# Substitutions in a minibinder against F-box/SPRY domain-containing protein 1

The target was F-box/SPRY domain-containing protein 1 from Aphidomorpha.

Target sequence: MDVYHAPQYLPDLVLDIIFSNMELPDLLSCMLVCQNWNRVINDTRSETWKLICRRKIPKELLKSELLSQLHSHKAKLRALYHSWNPDDCSMHIVVKQNGFTLHRNPVAQSTDMARTKIGYSSGKHVWEITWTGPLGTVAMVGVSTKEAPVHCSGYLPLLGIDKHSWGWNLIDNVLLHNGVSHGSYPLLNNAPKYQIGEKLQLILDSENGTLHFEKCNEFLGIAFKNLPKTKLYPSVSAVYGNTEISVVYIGKPLYG

Starting binder sequence: MSPLGRRLLALEGIDADELTPEDQESMEDVVEDIQKFGFFDPENEDYRSVVRAVRRRRRRRRR

Structure prediction before any mutation:
């Protein structure tokens, strides 16, 4: 009593191949066709996501230490789509082909900023930032709104310079917002300076309006409170030529 | 609202008419990101927030 040749009854692997080659609007329509197709597309372990991920991310990068804490193909693909936005950065910044790393061209008397593709106004979110090139005299990490400028002349703490951004200056361990110091950070006894290559977790809590950082599983204190209920984007600003910064979206923080 | 936005809401059984202007702006932003970057994340928190808000309003109206 099998009807039995309808497309909705195909083996999961065949469905995964079909779905992985669809344009997004058609894939969304397929999710509404039947329970079986919806199940296959929505399963985070499905072959659909594995096939898409392998098409979008180079194999060497999928196996790299950069993505090593992401345990599913869907999570790695999500990280790609939360990476640096090549259309929302200074003209002096190049987002490398992998999307996860930006490169600042050596331009004198320029401060240059980049934002991620996706920002949030709800939930709690973790990005991992790694500054792999030289810091120079000013190096800022933090968050901004879309209204924050991505360039200024000179060597300035651009991220944090106005009401549209909030930044931690890695050089002097000072927090900046609206051009005003918000004190020293990290909130640790004898807080060490950031060292090139360290992995820094940026935690945006859009529900409680806070930004904080963690390093080596250590809470560094709340950096900023009373953040606005608008989309906020992880951001960096840099002054050093040929410096590089990587970003990987991790997801929601672990509770424990 | 765009056809893609209506499809995303339909995945949760929500009609576009149920959205406040704030909800609609949030959904339009989500749709724009999908169109620009080519990826739909059903766990996108701004999308989930709209879904939760509609469902919360539904519960209050059924009194």
């Amino acid at each position: 009593m099998d009807v039995y040749h309808a497309p909705q009854y195909l083996p999961d692997l065949v469905l995964d191949i079909i779905f992985s080659n669809m344009e997004l609007p058609d894939l969304l329509s397929c999710m509404l066709v039947c329970q079986n197709w919806n199940r296959v597309i929505n399963d985070t372990r499905s072959e659909t996501w594995k096939l898409i991920c392998r098409r979008k991310i180079p194999k060497e990068l999928l196996k790299s230490e950069l993505l090593s804490q992401l345990h599913s193909h869907k999570a790695k693909l999500r990280a790609l789509y939360h990476s640096w936005n090549p259309d929302d950065c200074s003209m002096h910044i190049v987002v490398k082909q992998n999307g996860f790393t930006l490169h600042r061209n050596p331009v004198a008397q320029s401060t240059d900023m980049a934002r991620t593709k996706i920002g949030y106004s709800s939930g709690k979110h973790v990005w991992e930032i790694t500054w792999t090139g030289p810091l120079g005299t000013v190096a800022m990490v933090g968050v901004s709104t879309k209204e924050a400028p991505v360039h200024c002349s000179g060597y300035l703490p651009l991220l944090g310079i106005d009401k549209h951004s909030w930044g931690w200056n890695l050089i002097d361990n000072v927090l900046l917002h609206n051009g005003v110091s918000h004190g020293s950070y990290p909130l640790l006894n004898n807080a060490p300076k950031y060292q090139i290559g360290e992995k820094l977790q940026l935690i945006l809590d859009s529900e409680n309006g806070t930004l904080h950082f963690e390093k080596c599983n250590e809470f560094l204190g709340i950096a900023f409170k009373n953040l606005p209920k608008t989309k906020l984007y992880p951001s960096v600003s840099a002054v050093y030529g040929n410096t590089e910064i990587s970003v990987v979206y991790i997801g929601k923080p672990l509770y424990g | 609202m765009s056809p893609l936005g209506r499809r995303l809401l339909a995945l949760e059984g929500i009609d576009a008419d149920e959205l406040t202007p704030e909800d609609q702006e949030s959904m339009e932003d989500v749709v724009e990101d999908i169109q620009k970057f080519g990826f739909f994340d059903p766990e996108n928190e701004d999308y989930r927030s709209v879904v939760r808000a509609v469902r919360r309003r539904r519960r209050r109206r059924r009194r």

Nothing was measured in a laboratory: every structure and every outcome below was a computational prediction.

## D29S/F39K

D29S/F39K ranked far lower than the starting design, which remained the template. The binder's loop residue Phe39 had packed against target Trp49, Leu77 and Tyr81, whereas Asp29 in helix 2 only grazed target Lys231. The variant had no reliable bound structure, probably because a charged lysine suited Phe39's hydrophobic surroundings poorly.

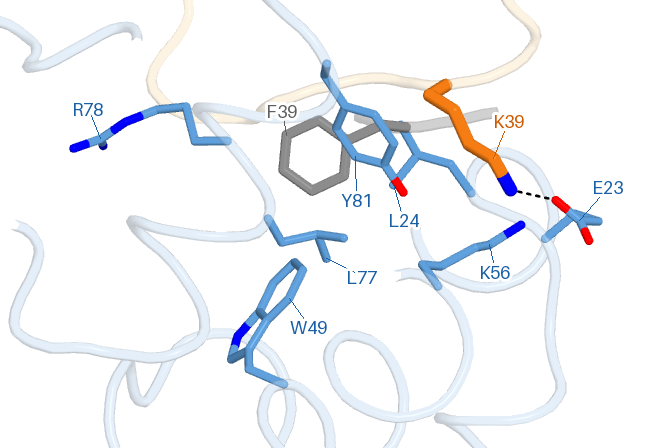
F39K near target Trp49, Leu77 and Tyr81, with the old side chain gray, the new one orange and target residues blue. Throughout, dashed lines are the polar contacts of just the one model drawn; the discussion ignores those that don't recur across predictions.

## R7N/A10S/L11A

R7N/A10S/L11A was predicted to be damaging and was dropped. In binder helix 1, Leu11 had rested on target Met31 and Leu32, but the shorter alanine hardly reached Leu32. Asn7 gained packing on that leucine, while Ser10 made no lasting contact. Reduced hydrophobic coverage may have been the cost, although binder Ser49 also lost its hydrogen bond to target Ser122.

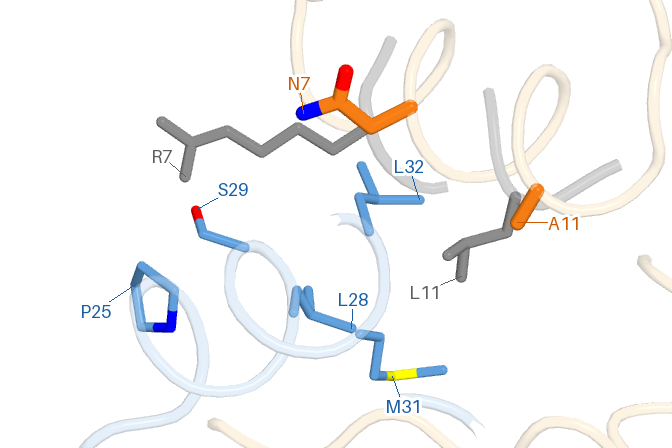
L11A and R7N beside target Leu28, Ser29, Met31 and Leu32.

## P3E/V31A/E32R

P3E/V31A/E32R ranked higher and became the template. None of these binder positions, in helices 1 and 2, held a steady target contact before or after. Binder Ile34 newly packed against target Leu28, so the helices may have settled differently, but the contacts did not single out a cause.

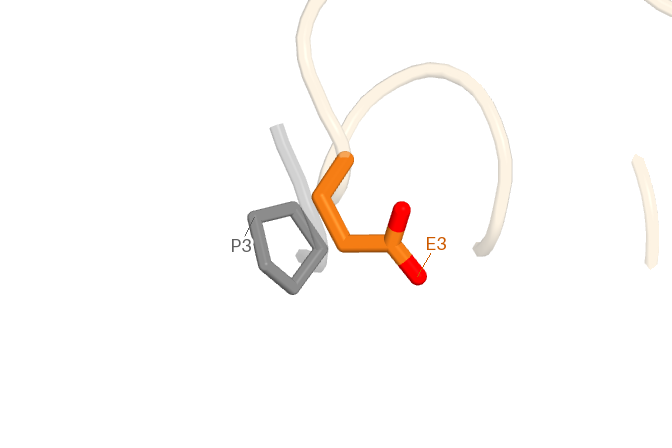
P3E, with no target residue near enough to be drawn.

## L11D/F39D/E45L

L11D/F39D/E45L was expected to be a much weaker binder and was discarded. In the template, Leu11 lay against target Leu32 and Asn38, and Phe39 against its largely aromatic patch. Glu45, in binder helix 3, packed on target Tyr120, Ser122, Gly123 and His125 and formed a salt bridge with Lys252. No dependable complex emerged, plausibly because two hydrophobic side chains became charged while a paired charge disappeared.

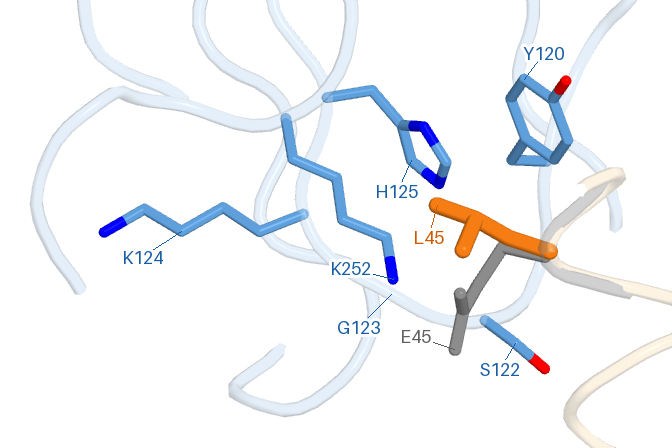
E45L near target Tyr120, His125 and Lys252, with the variant overlaid on the template's pose.

## D29H/D33F

D29H/D33F ranked far lower, leaving the template unchanged. In binder helix 2, His29 packed on target Lys231 as Asp29 had. Phe33 kept Asp33's contact with target Ile118 and added Tyr81 and Lys117, but gave up the salt bridge to Lys231. Binder Phe37 lost target Ile118, and binder Asp46 loosened its hold on the target's Tyr120 loop. The added packing apparently could not offset these losses.

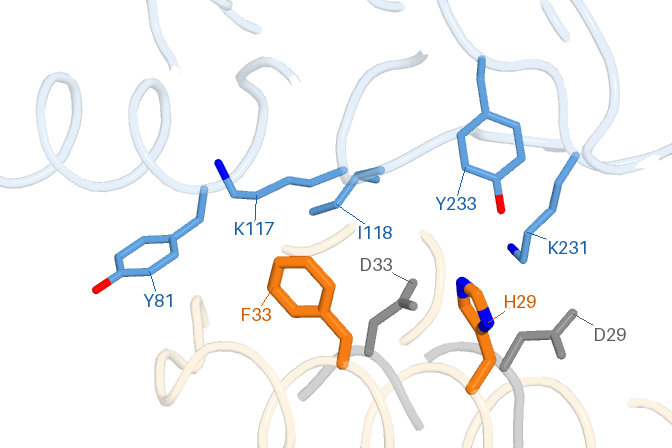
D33F and D29H with target Tyr81, Lys117, Ile118 and Lys231.

## L8V/K36M/E43Q

L8V/K36M/E43Q was predicted to be severely damaging and was not kept. Binder Leu8 had only brushed target Leu32, but Lys36 in helix 2 had paired with target Asp87, and the loop residue Glu43 with target Arg78. Neutral replacements could form neither salt bridge, which may explain why the variant had no confident placement.

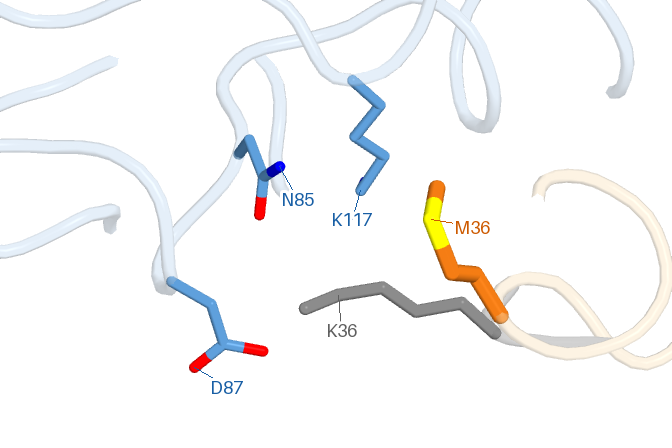
K36M near target Asn85, Asp87 and Lys117, with the variant overlaid on the template's pose.

## L11Y/F40I/E43D

L11Y/F40I/E43D ranked lower and was set aside. Binder Tyr11 packed on target Met31, Leu32 and Asn38 and hydrogen-bonded to Asn38 and Asn42, though Leu11's backbone bond to target Gln35 was gone. In the binder loop, Phe40 had contacted target Leu28 and Met31, whereas Ile40 contacted Leu24 and Leu28. Asp43 preserved the salt bridge to target Arg78, while binder Ile34 lost target Leu28. These mixed changes did not clearly explain the decline.

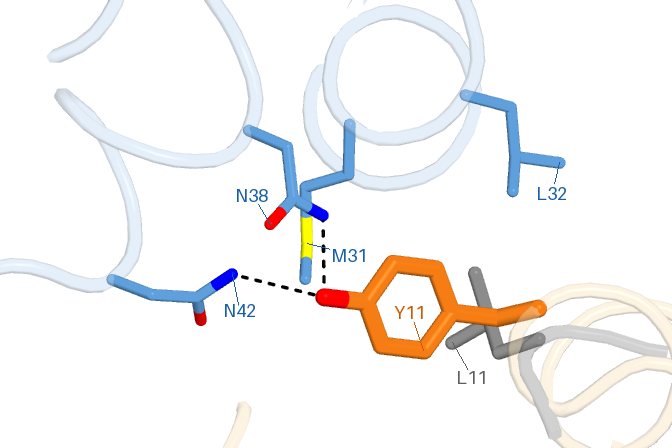
L11Y among target Met31, Leu32, Asn38 and Asn42.

## F40L/E45R

F40L/E45R was expected to bind far more weakly, so the template stood. No credible bound arrangement was found. Leucine offered target Leu28 and Met31 less surface than binder Phe40 had, and arginine reversed the charge that paired binder Glu45 with target Lys252. Either could have contributed.

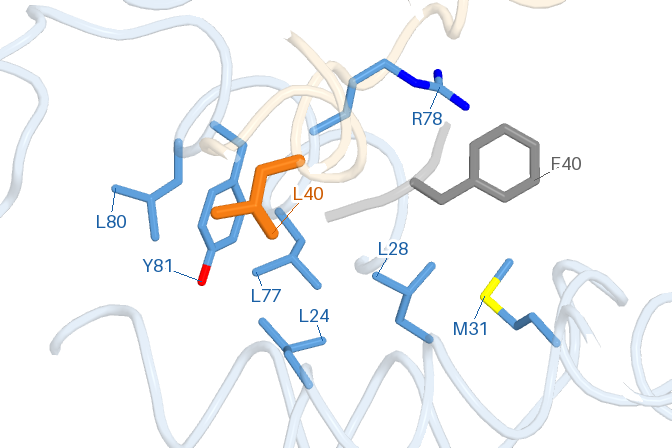
F40L near target Leu24, Leu28 and Met31, with the variant overlaid on the template's pose.

## R7A/L11R/K36E

R7A/L11R/K36E was predicted to be damaging and was not carried forward. Binder Arg7 and Leu11 had both packed on target Leu32. Ala7 scarcely reached it, and Arg11 traded the leucine's contacts for a hydrogen bond to target Asn42. Binder Glu36 placed a negative charge beside target Asp87, where lysine had formed a salt bridge. Lost packing and repulsion were both plausible costs.

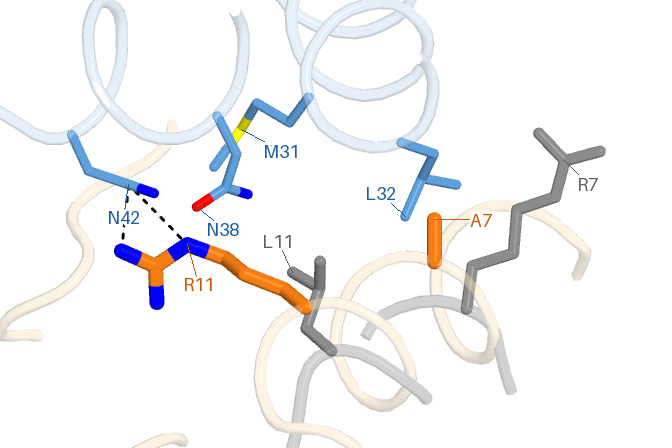
L11R and R7A beside target Met31, Leu32, Asn38 and Asn42.

## L11F/F37R

L11F/F37R ranked far below the template and was rejected. Phe37, in binder helix 2, had nestled among target Tyr81, Asn85, Lys117 and Ile118. Arginine replaced that ring with a positive charge next to a target lysine, a likely reason the complex became uncertain. The bulkier Phe11, replacing a leucine on target Leu32, could not be judged separately.

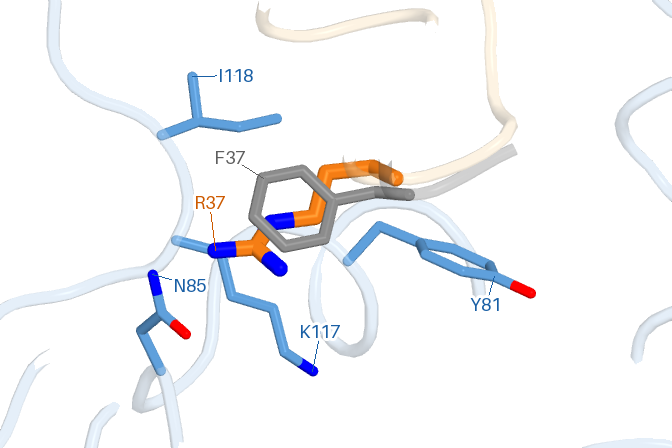
F37R with target Tyr81, Asn85, Lys117 and Ile118.

## F40Y/E43H/E45D

F40Y/E43H/E45D was predicted to be highly damaging and was dropped. Binder Tyr40 retained the packing on target Leu28 and Met31, but His43 lost the salt bridge to target Arg78. The shorter Asp45 still paired with target Lys252 and gained a hydrogen bond to His125, yet no longer packed on Tyr120. Side-chain length may therefore have mattered alongside charge, though the other substitutions confounded this reading.

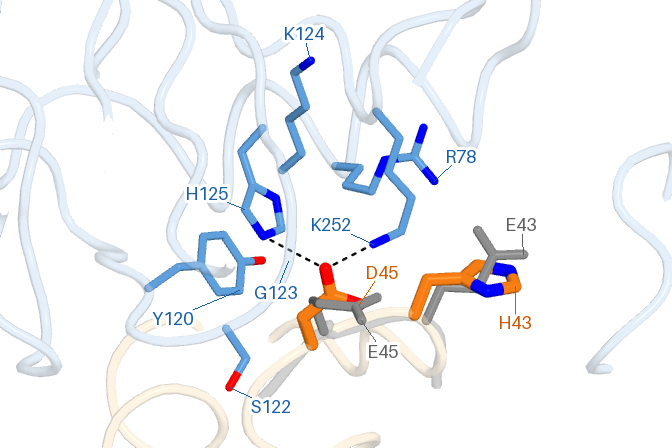
E45D and E43H near target Arg78, Tyr120, His125 and Lys252.

## R7F/F39E/S49T

R7F/F39E/S49T was expected to be a far weaker binder and was discarded. Binder Arg7 had rested on target Leu32, and Ser49 in helix 3 had hydrogen-bonded to target Ser122. As with lysine and aspartate earlier, glutamate at binder position 39 came with no trustworthy complex. This suggested that the target patch around Trp49, Leu77 and Tyr81 disfavored either charge.

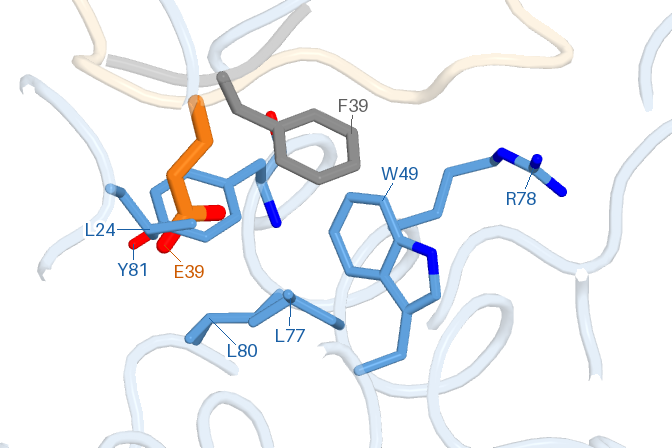
F39E near target Trp49, Leu77, Arg78 and Tyr81, with the variant overlaid on the template's pose.

## F40M/E45R

F40M/E45R ranked much lower, and the template was retained. Flexible methionine replaced the binder ring that had lain on target Leu28 and Met31, and again no reliable complex formed. The charge reversal near target Lys252, shared with F40L/E45R, was a reasonable suspect, but both variants also removed Phe40.

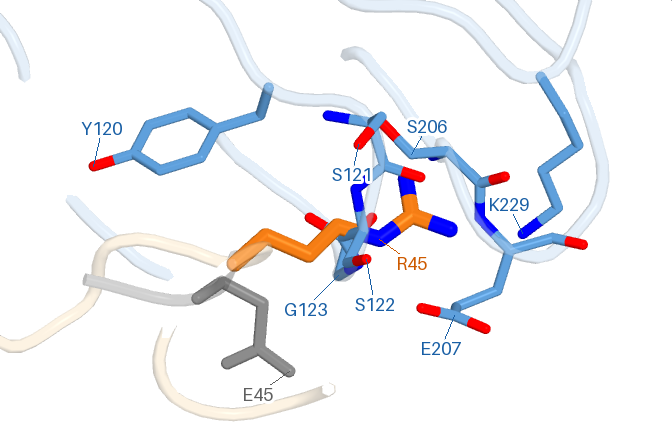
E45R near target Tyr120, Ser122 and Glu207, with the variant overlaid on the template's pose.

## A10E/D33T/F40Y

A10E/D33T/F40Y was predicted to be strongly damaging and was not adopted. Binder Glu10 gained packing on target Leu32, and Tyr40 added Leu24 to its target neighbors. Thr33 stayed on target Ile118 but could not form the salt bridge to Lys231. As with D29H/D33F, binder Phe37 lost target Ile118 and binder Asp46 lost target Tyr120, hinting that Asp33 helped position both.

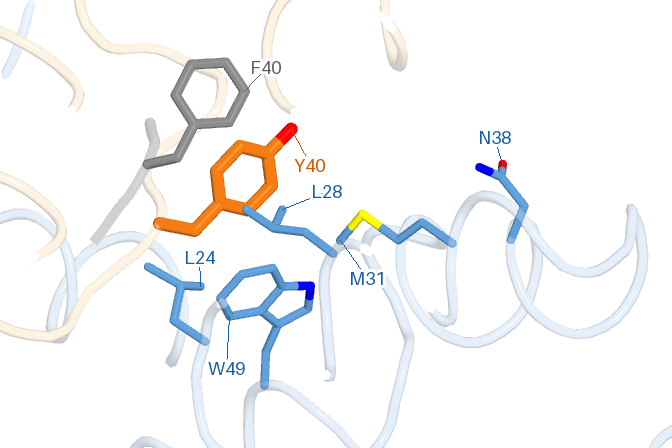
F40Y with target Leu24, Leu28 and Met31.

## E43V/D46S

E43V/D46S ranked far lower and was abandoned. Asp46, in binder helix 3, had packed on target Tyr120 and hydrogen-bonded to Ser121 and Ser122, including their backbone. A short, neutral serine probably could not reproduce that network, while Val43 removed the salt bridge to target Arg78. The variant's position on the target was unresolved.

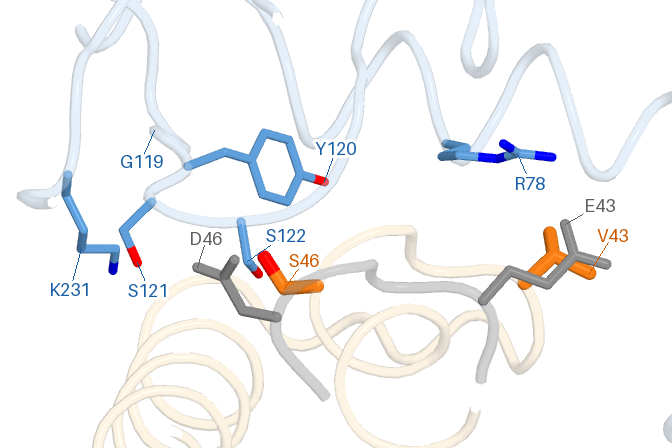
D46S and E43V near target Arg78, Tyr120, Ser121 and Ser122.

## D33Q/F37D/D46Y

D33Q/F37D/D46Y was expected to bind much more weakly, and the template stayed. No convincing bound structure remained. Binder Gln33 lacked the charge for target Lys231, Asp37 lacked the ring for target Tyr81 and Ile118, and Tyr46 put bulk where a compact carboxylate had engaged the target's serines. Their separate costs could not be distinguished.

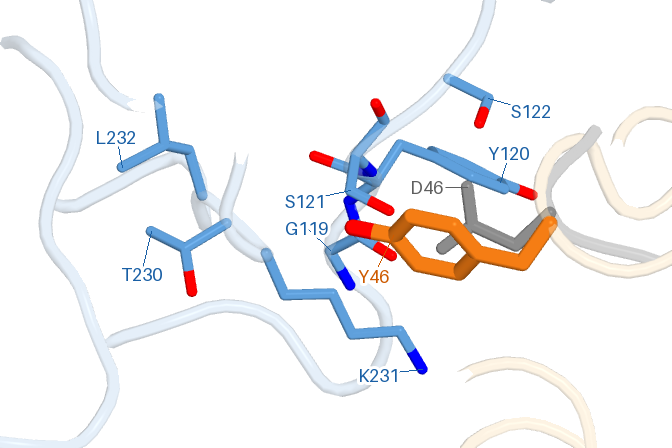
D46Y near target Tyr120, Ser121 and Ser122, with the variant overlaid on the template's pose.

## S26K/V54A

S26K/V54A was predicted to be advantageous and became the template. Ser26 in binder helix 2 had made no steady contact, whereas the longer lysine hydrogen-bonded to target Ser122. Position 54 in helix 3 stayed out of contact, and binder Arg7 gained a hydrogen bond to the backbone of target Leu32. Lysine's reach offered a plausible, though unisolated, explanation.

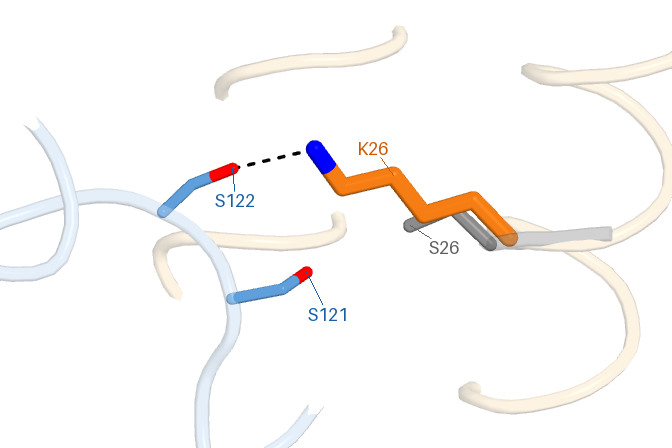
S26K beside target Ser121 and Ser122.

## I14V/I34V/R60A

I14V/I34V/R60A ranked higher and was carried forward. In binder helix 2, Val34 kept the packing that isoleucine had made on target Leu28. Loop position 14 and helix 3 position 60 had no steady target contact before or after. Binder Asp29 lost a salt bridge to target Lys231, and binder Pro42 lost packing on target Asn42, so the contacts did not explain the gain.

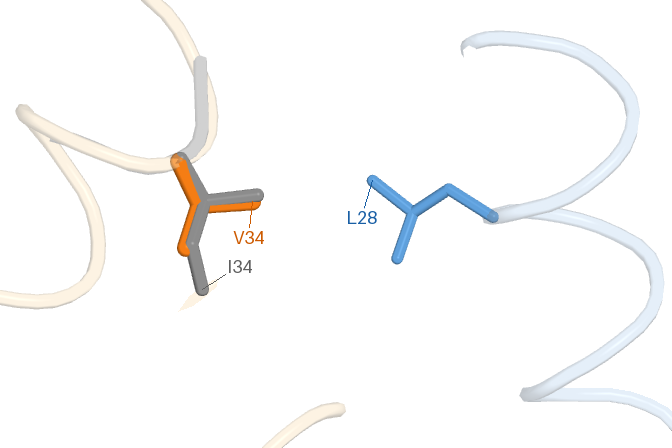
I34V next to target Leu28.

## The final design

The best design combined P3E/V31A/E32R, S26K/V54A and I14V/I34V/R60A. It ranked far higher than the starting design, with a confidently predicted interface.

Final binder sequence: MSELGRRLLALEGVDADELTPEDQEKMEDVARDVQKFGFFDPENEDYRSVVRAARRRRRARRR

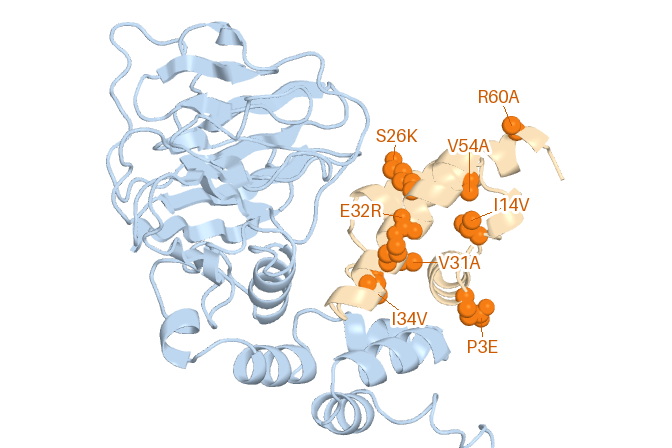
The whole final complex, with the target pale blue, the binder pale orange and side chains that differ from the start as orange spheres.

## What the predictions favored for this target

The predictions favored an aromatic core: binder Phe37 against target Tyr81 and Ile118, Phe39 against target Trp49, Leu77 and Tyr81, and Phe40 by target Met31. Binder Leu11 on target Leu32 and a small hydrophobic residue at position 34, on target Leu28, extended the packing.

Around that core, they favored matched charges: binder Asp33 with target Lys231, Lys36 with Asp87, Asp41 with Arg78, and Glu45 with Lys252. Binder Glu43 also paired with target Arg78 in an earlier template, though not among the final contacts. The target's Ser121 and Ser122 suited hydrogen-bonding partners, with binder Asp46 engaging both and Ser49 and Lys26 reaching Ser122.

The changes to avoid appeared to be charges at binder positions 37 and 39, replacement of Leu11, Phe40 or Asp46, and disturbance of the salt bridges, even in exchange for extra packing. Because substitutions always came in groups, these preferences were inferences. The predicted gains came from variants that left the core intact and mostly changed positions outside the existing interface.